The target is a bacterial NIPSNAP domain-containing protein.

Target sequence: MIYDHRTYTCRPGTIRKHLTLYGEHGFDVQRRHLGEPIVYGAVETGDVNSYVHIWCYDDAADRAARRAALAADPEWQVYLKRSAEAGYLVSQVNQLLAPVPFFTPKRG

Starting binder sequence: SEEMMRAQIRAHAVLAKAAAEGNDRLLSEVLDILQAVVTPGNKRALELMRRAREILAGGPNADERRRAVLHIAHAFENVFPD

This is the structural model for those sequences.
């Protein structure tokens, strides 16, 4: 099992527009391929132009397969083009994490 | 760009196949795809790619190969941001 912790940052004043674009064109297709995220939230304090989401995969091969299926989906390709044209995102970073033996997140 | 998106789709497919098969040649092919498009200023992607090539050159065991796959996937996202 691995976690993919992702932080995306938008130009100041554009995060709501970006999340509207993502919610309309990106989230459903991403969820269909990657499964339900563990966490999805906008930053409330500090860098308020950022949002965070965490995905769970069985292993590196499962992650690679699901992300390949997502990349090949025309709905996702449309989202990526719309996002690039809108230009709201300024950066993304991620960390790939191994679970610790004393904790397993609950789904649901 | 269209060229960047096509490269991204190809690299995803090769990475998925390489990871499923444990195929070091296919992993090296993904690194070659990334090398063709990565910019010299993308120091994080270049470092992740370098580490992955070192692991593969050493004849990796299963755990080392898993780590190489993770490095390549991480480099990929620095080259093709979502």
């Amino acid at each position: 099992m691995i976690y993919d912790h992702r932080t995306y940052t938008c130009r100041p004043g554009t995060i709501r527009k970006h999340l509207t674009l993502y919610g309309e064109h990106g989230f459903d297709v991403q969820r269909r391929h990657l499964g339900e995220p563990i966490v999805y939230g906008a930053v409330e304090t500090g860098d308020v132009n950022s949002y965070v989401h965490i995905w769970c995969y069985d292993d590196a091969a499962d992650r690679a397969a699901r992300r390949a299926a997502l990349a090949a989906d025309p709905e996702w390709q449309v989202y990526l083009k719309r996002s690039a044209e809108a230009g709201y995102l300024v950066s993304q970073v991620n960390q790939l994490l191994a679970p610790v033996p004393f904790f397993t997140p609950k789904r649901g | 760009s269209e060229e960047m998106m096509r490269a991204q789709i190809r690299a995803h497919a090769v990475l998925a196949k390489a990871a499923a098969e444990g195929n070091d040649r296919l992993l090296s092919e993904v690194l070659d795809i990334l090398q063709a498009v990565v910019t010299p200023g993308n120091k994080r992607a270049l470092e992740l790619m370098r580490r992955a090539r070192e692991i593969l050159a050493g004849g990796p065991n299963a755990d080392e190969r898993r780590r190489a796959v993770l490095h390549i996937a991480h480099a990929f996202e620095n080259v093709f941001p979502d």

All structures here are predicted, and every binding outcome is computed from them rather than measured.

## Mutant 1

If p.Ala73Gly + p.Glu77Asp is engineered into the starting binder, the target is predicted to find it a much tighter partner. On binder helix 4, Glu77 forms salt bridges with target Arg6 and Arg63 and a hydrogen bond with target Asn94. The shorter Asp77 keeps these, adds a bridge to target Arg67 and rests against Asn94, while position 73 still only grazes Arg63. Better charge pairing is a plausible cause, though neither mutation is tested alone. This mutant becomes the current lead.

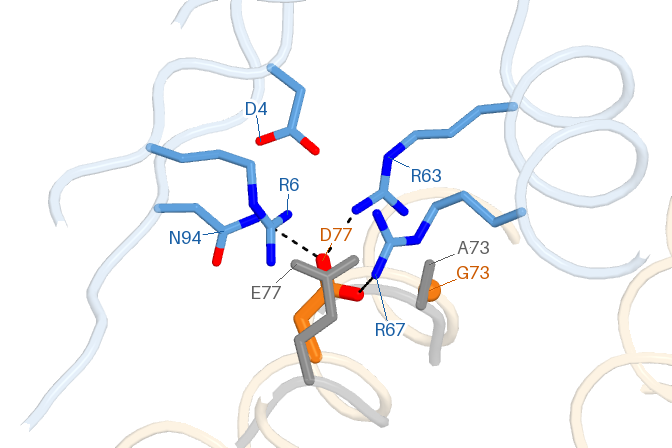
Mutations p.Ala73Gly + p.Glu77Asp beside target Asp4, Arg6, Arg63, Arg67 and Asn94, with old side chains gray, new ones orange and target residues blue. Here and below, any dashes link polar atoms that lie close in one sampled model; a bond that most other predictions lack is treated as absent in the text.

## Mutant 2

The computed binding call for p.Ala62Pro + p.His74Leu is a loss against the current lead. Binder His74, on helix 4, hydrogen-bonds to both the backbone and side chain of target Asn94 and lies against that strand residue and nearby Leu96. Leucine retains only nonpolar contact with Asn94. This probably explains the loss, since binder position 62 makes no lasting contact in either form.

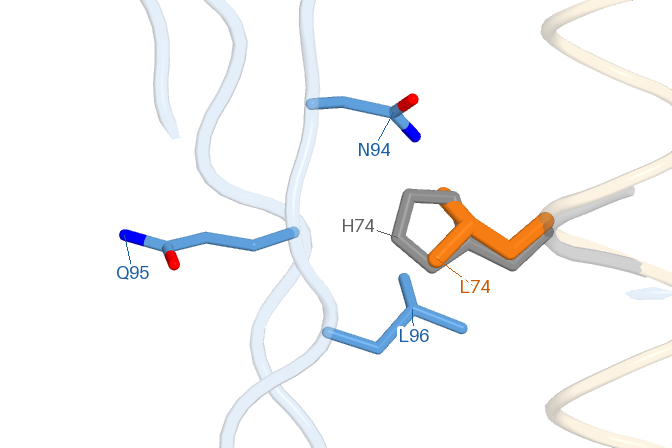
Mutation p.His74Leu beside target Asn94, Gln95 and Leu96.

## Mutant 3

All told, the p.Ile9Leu + p.His74Phe mutant is predicted to bind far more weakly. Phe74 touches target Arg63, Asn94, Gln95 and Leu96, but its ring cannot supply histidine's hydrogen bonds. On binder helix 1, position 9 shifts from target Gln77 to Ala71, and binder Met5 loses target Gln77 and Leu80. Either site may contribute.

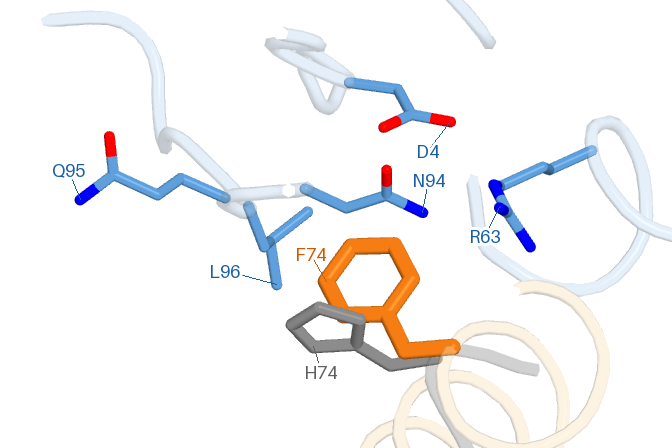
Mutation p.His74Phe among target Asp4, Arg63, Asn94, Gln95 and Leu96.

## Mutant 4

Probably, p.Met5Asn + p.Ile9Leu leaves the binder holding the target less tightly, as modelled. Binder Met5 lies against target Gln77 and Leu80, whereas the shorter, polar asparagine finds no stable partner. Leu9 trades target Gln77 for Ala71 and Ala72. Losing cover over this helical patch is a likely cost, though the two mutations cannot be separated.

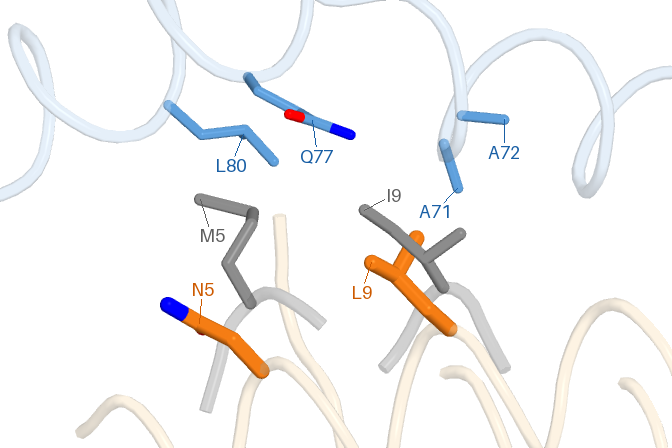
Mutations p.Met5Asn + p.Ile9Leu near target Ala71, Ala72, Gln77 and Leu80.

## Mutant 5

With p.Ala16Phe + p.Leu70Val built in, the binder is expected to be a much looser partner. In the current lead, Ala16 sits against target Ala64, and Leu70 against target Ile2, Ala60 and Leu96. The mutant cannot be placed reliably on the target, so its contacts are unknown. One reasonable inference is that phenylalanine cannot fit where two alanines meet.

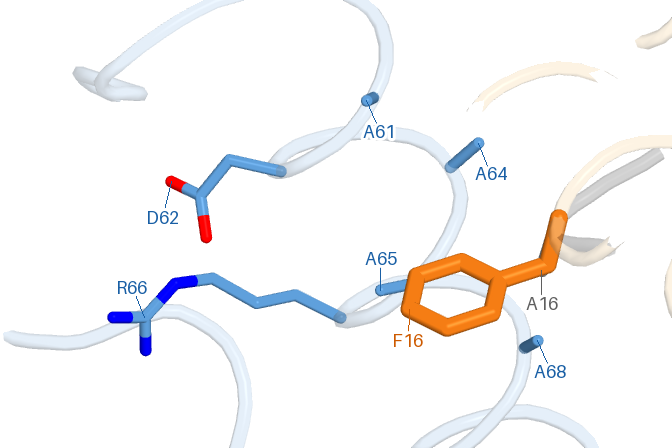
Mutation p.Ala16Phe, laid onto the current lead's pose, near target Ala61, Ala64, Ala65 and Ala68.

## Mutant 6

For p.Arg66Glu + p.Leu70Ala, the predicted binding call is a gain. On binder helix 4, Arg66 only brushes target Ala60. Glu66 settles against target Asp59 and Ala60 and hydrogen-bonds to the Ala60 backbone, which may outweigh the like charge of Asp59. Ala70 gives up most of leucine's packing, and binder His12 loses target Arg67. Both mutations are carried forward in what is now the current lead.

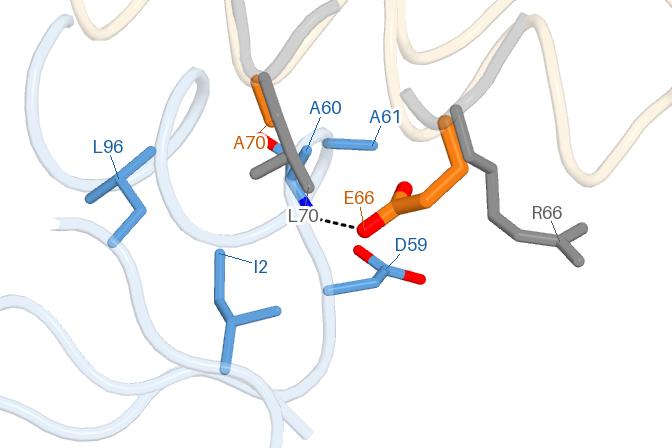
Mutations p.Arg66Glu + p.Leu70Ala beside target Ile2, Asp59, Ala60, Ala61 and Leu96.

## Mutant 7

Overall, the p.Val69Trp + p.His74Met mutant is computed to bind far more weakly. Binder Val69 touches only target Ala60, while tryptophan also covers Ala61 and Ala64. Met74 preserves packing with target Asn94 and Leu96 but loses the hydrogen bonds, and binder Asp77 no longer rests against Asn94. Added nonpolar contact apparently cannot replace the polar pairing, and tryptophan's bulk may itself be a burden.

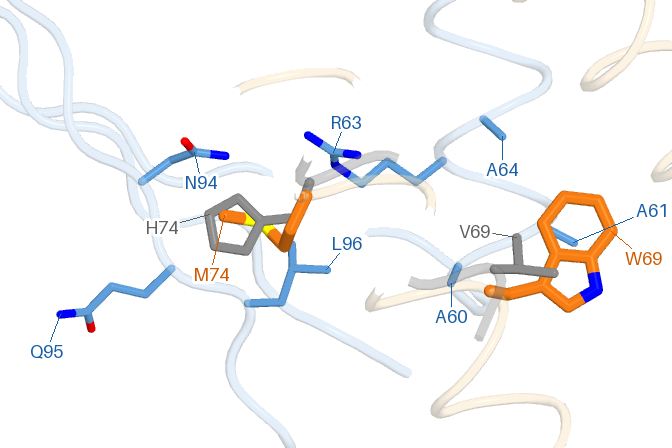
Mutations p.Val69Trp + p.His74Met near target Ala60, Ala61, Ala64, Asn94 and Leu96.

## Mutant 8

By prediction, p.Ala19Met + p.Pro81Val leaves the binder gripping the target much less tightly. Binder Ala19 meets target Ala61, and methionine extends to Ala60 as well. Loop position 81 stays marginal. Although the binder's tail gains backbone hydrogen bonds, its Leu15 loses target Ala64 and its Glu66 loses target Asp59. The larger residue at 19 may be wedging the helices apart.

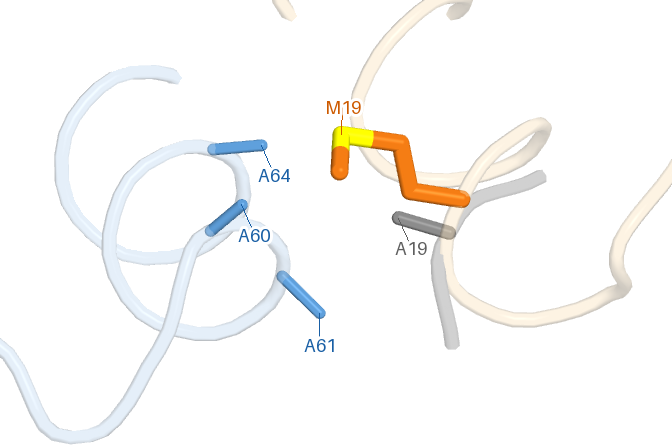
Mutation p.Ala19Met facing target Ala60, Ala61 and Ala64.

## Mutant 9

If p.Asn42Gln + p.Ala70Leu is introduced, the target is predicted to find the binder an essentially unchanged partner. Binder loop position 42 has no lasting contact either way. Leu70 restores packing with target Ile2, Ala60 and Leu96 to no evident benefit, which suggests that Glu66 supplies the gain in mutant 6. The current lead stays, with Ala70.

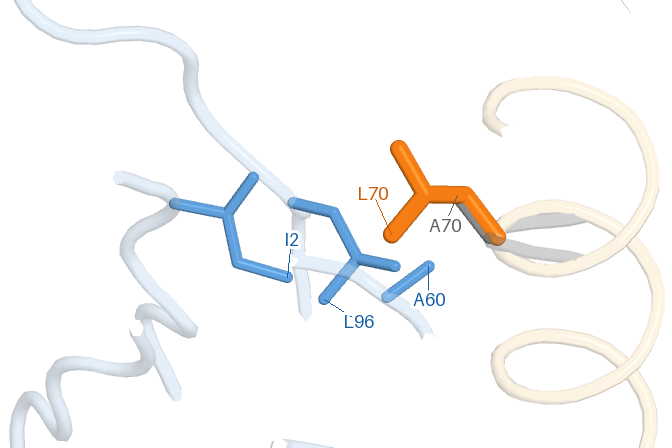
Mutation p.Ala70Leu beside target Ile2, Ala60 and Leu96.

## Mutant 10

The modelled binding call for p.Gly73Ala + p.His74Gln is a large loss. Gln74 keeps the hydrogen bonds to target Asn94 but lacks the ring's packing against Asn94 and Leu96. Ala73, like glycine, only grazes target Arg63, while binder Glu66 loses its packing with target Asp59 and Ala60. Hydrogen bonds alone may be insufficient at 74, although the added methyl group at 73 could also matter.

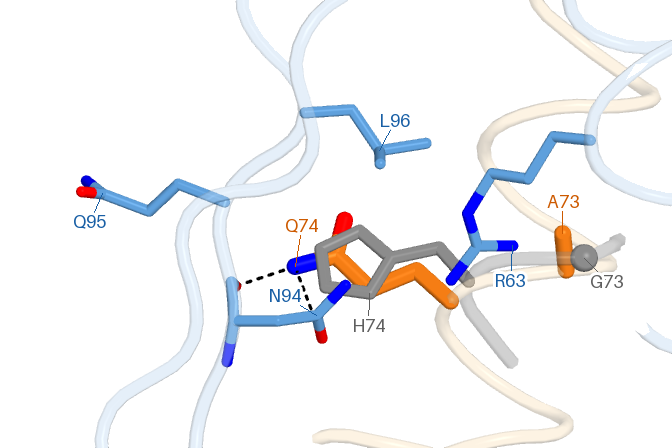
Mutations p.Gly73Ala + p.His74Gln near target Arg63, Asn94, Gln95 and Leu96.

## Mutant 11

On balance, the p.Ile9Val + p.Arg44Ile mutant is expected to bind about the same. The smaller Val9 keeps target Ala72 and releases Gln77. On binder helix 3, position 44 loses a faint contact with target Gln92 and Val93. These contacts appear dispensable, and the current lead is retained.

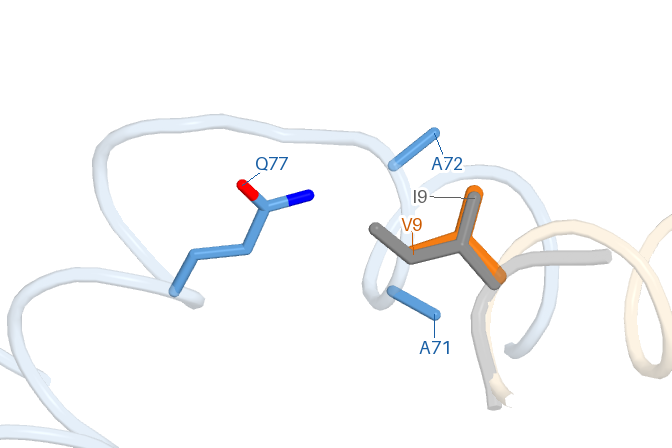
Mutation p.Ile9Val beside target Ala71, Ala72 and Gln77.

## Mutant 12

Probably, p.Ala13Glu + p.Asp77Pro leaves the binder attached far less tightly, according to the model. Binder position 13 only skims target Ala68 in either form. Pro77 forfeits the salt bridges to target Arg6, Arg63 and Arg67 and the hydrogen bond to Asn94. Removing the acid from this basic cluster is the likely cause, and proline may also distort helix 4.

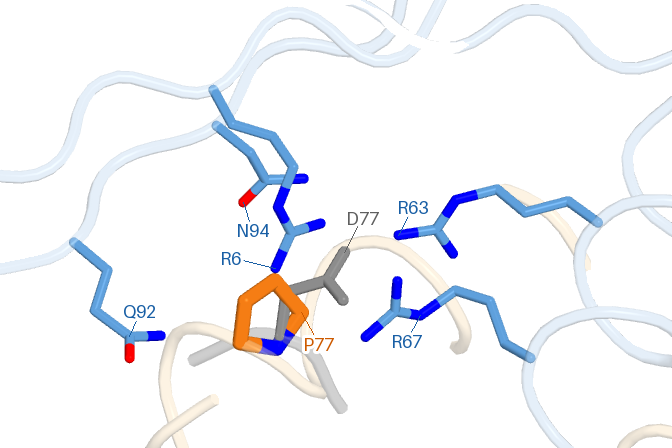
Mutation p.Asp77Pro among target Arg6, Arg63, Arg67, Gln92 and Asn94.

## Mutant 13

Engineering in p.Arg51Gln + p.Asn61Asp is predicted to give the target a partner of much the same strength. Neither binder position, 51 in helix 3 or 61 in a loop, has a steady target contact before or after, which probably explains why the charge changes are tolerated. Neither mutation is kept.

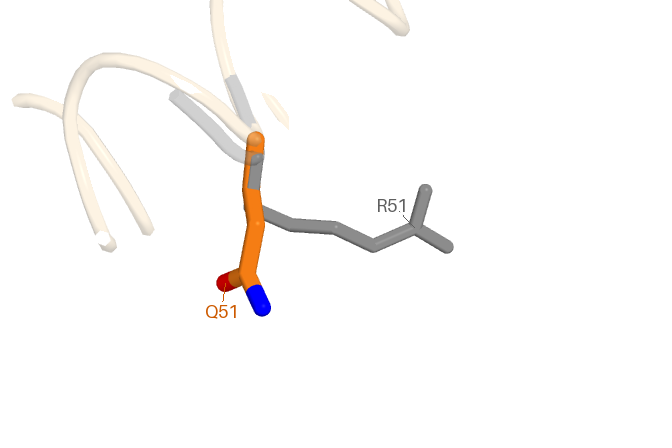
Mutation p.Arg51Gln, with no target residue near enough to draw.

## Mutant 14

For p.Gln8Gly + p.Ala19Tyr, the computed binding call is a large loss. Tyr19 spreads beyond target Ala61 onto Ala60 and Ala64, and binder Glu66 loses target Asp59, as it does with Met19. This again suggests that bulk at 19 shifts the fit. Gly8 loses a slight contact with target Leu80 and may also destabilize binder helix 1.

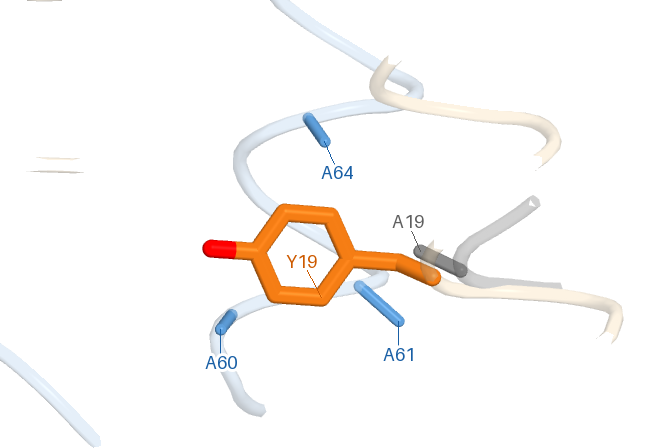
Mutation p.Ala19Tyr facing target Ala60, Ala61 and Ala64.

## Mutant 15

All told, the p.Gly73Glu + p.His74Gln mutant is predicted to bind far more weakly. Glu73 gains salt bridges to target Arg63 and Arg67, but Gln74 keeps only the hydrogen bond to the backbone of target Asn94. Binder Glu66 and Val69 also lose target Asp59 and Ala60, respectively. Another acid seemingly cannot compensate, perhaps because binder Asp77 already pairs with those arginines.

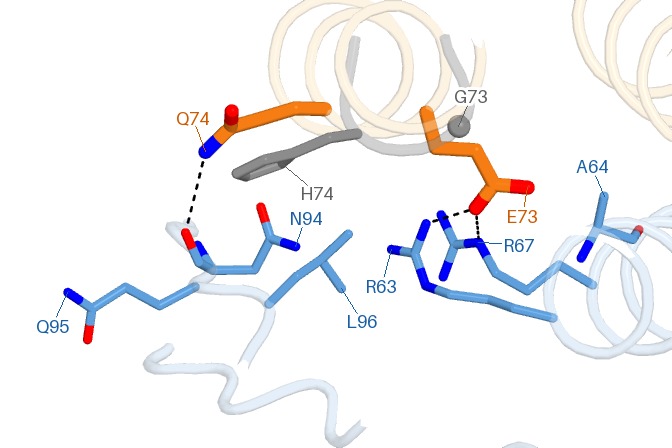
Mutations p.Gly73Glu + p.His74Gln near target Arg63, Arg67, Asn94 and Leu96.

## Mutant 16

As modelled, p.Val69Leu + p.Asp82Gly leaves the binder holding on less tightly. Leu69 adds target Ala61 to valine's contact with Ala60. The binder's terminal Asp82 bridges to target Arg6 and Arg67, hydrogen-bonds to Tyr8 and Gln92, and leans on Trp76. Glycine offers only backbone hydrogen bonds to Tyr8 and Gln92, so the missing acidic side chain is the likelier cause.

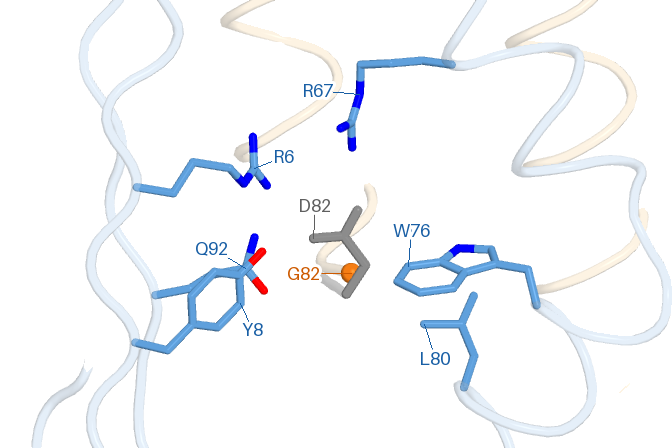
Mutation p.Asp82Gly among target Arg6, Tyr8, Arg67, Trp76, Leu80 and Gln92.

## What the predictions favor

The best design is mutant 6, which carries p.Arg66Glu + p.Leu70Ala + p.Ala73Gly + p.Glu77Asp and is predicted to bind far more strongly than the start.

Final binder sequence: SEEMMRAQIRAHAVLAKAAAEGNDRLLSEVLDILQAVVTPGNKRALELMRRAREILAGGPNADERERAVAHIGHAFDNVFPD

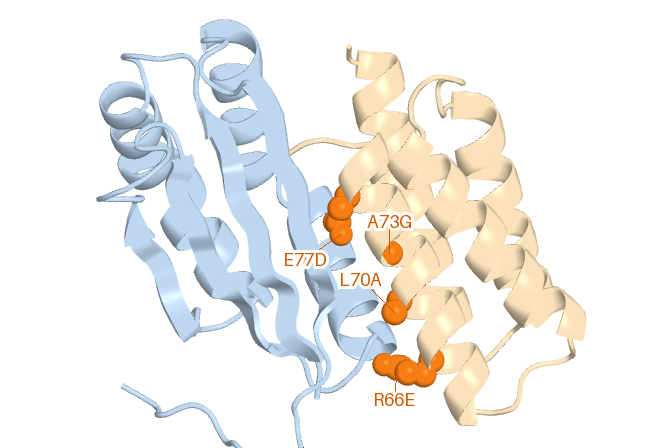
The whole final complex, with the target pale blue, the binder pale orange and side chains that differ from the start as orange spheres.

Because the mutations come in pairs, preferences at single positions are inferences. The predictions favor an interface carried by binder helix 4 and the tail. Aspartates at 77 and 82 pair with the target's arginine cluster, with glycine at 73 close by. His74 supplies both hydrogen bonds and ring packing at target Asn94, and Glu66 reaches the backbone of target Ala60. On binder helix 1, the predictions favor alanines at 16 and 19 against the target's alanine-rich helix and a long nonpolar residue at 5. Binder position 70 accepts alanine or leucine, and position 9 isoleucine or valine.

The predictions disfavor replacing His74, removing either aspartate, or adding bulk opposite target Ala60, Ala61 and Ala64, even when the larger side chain makes more contacts.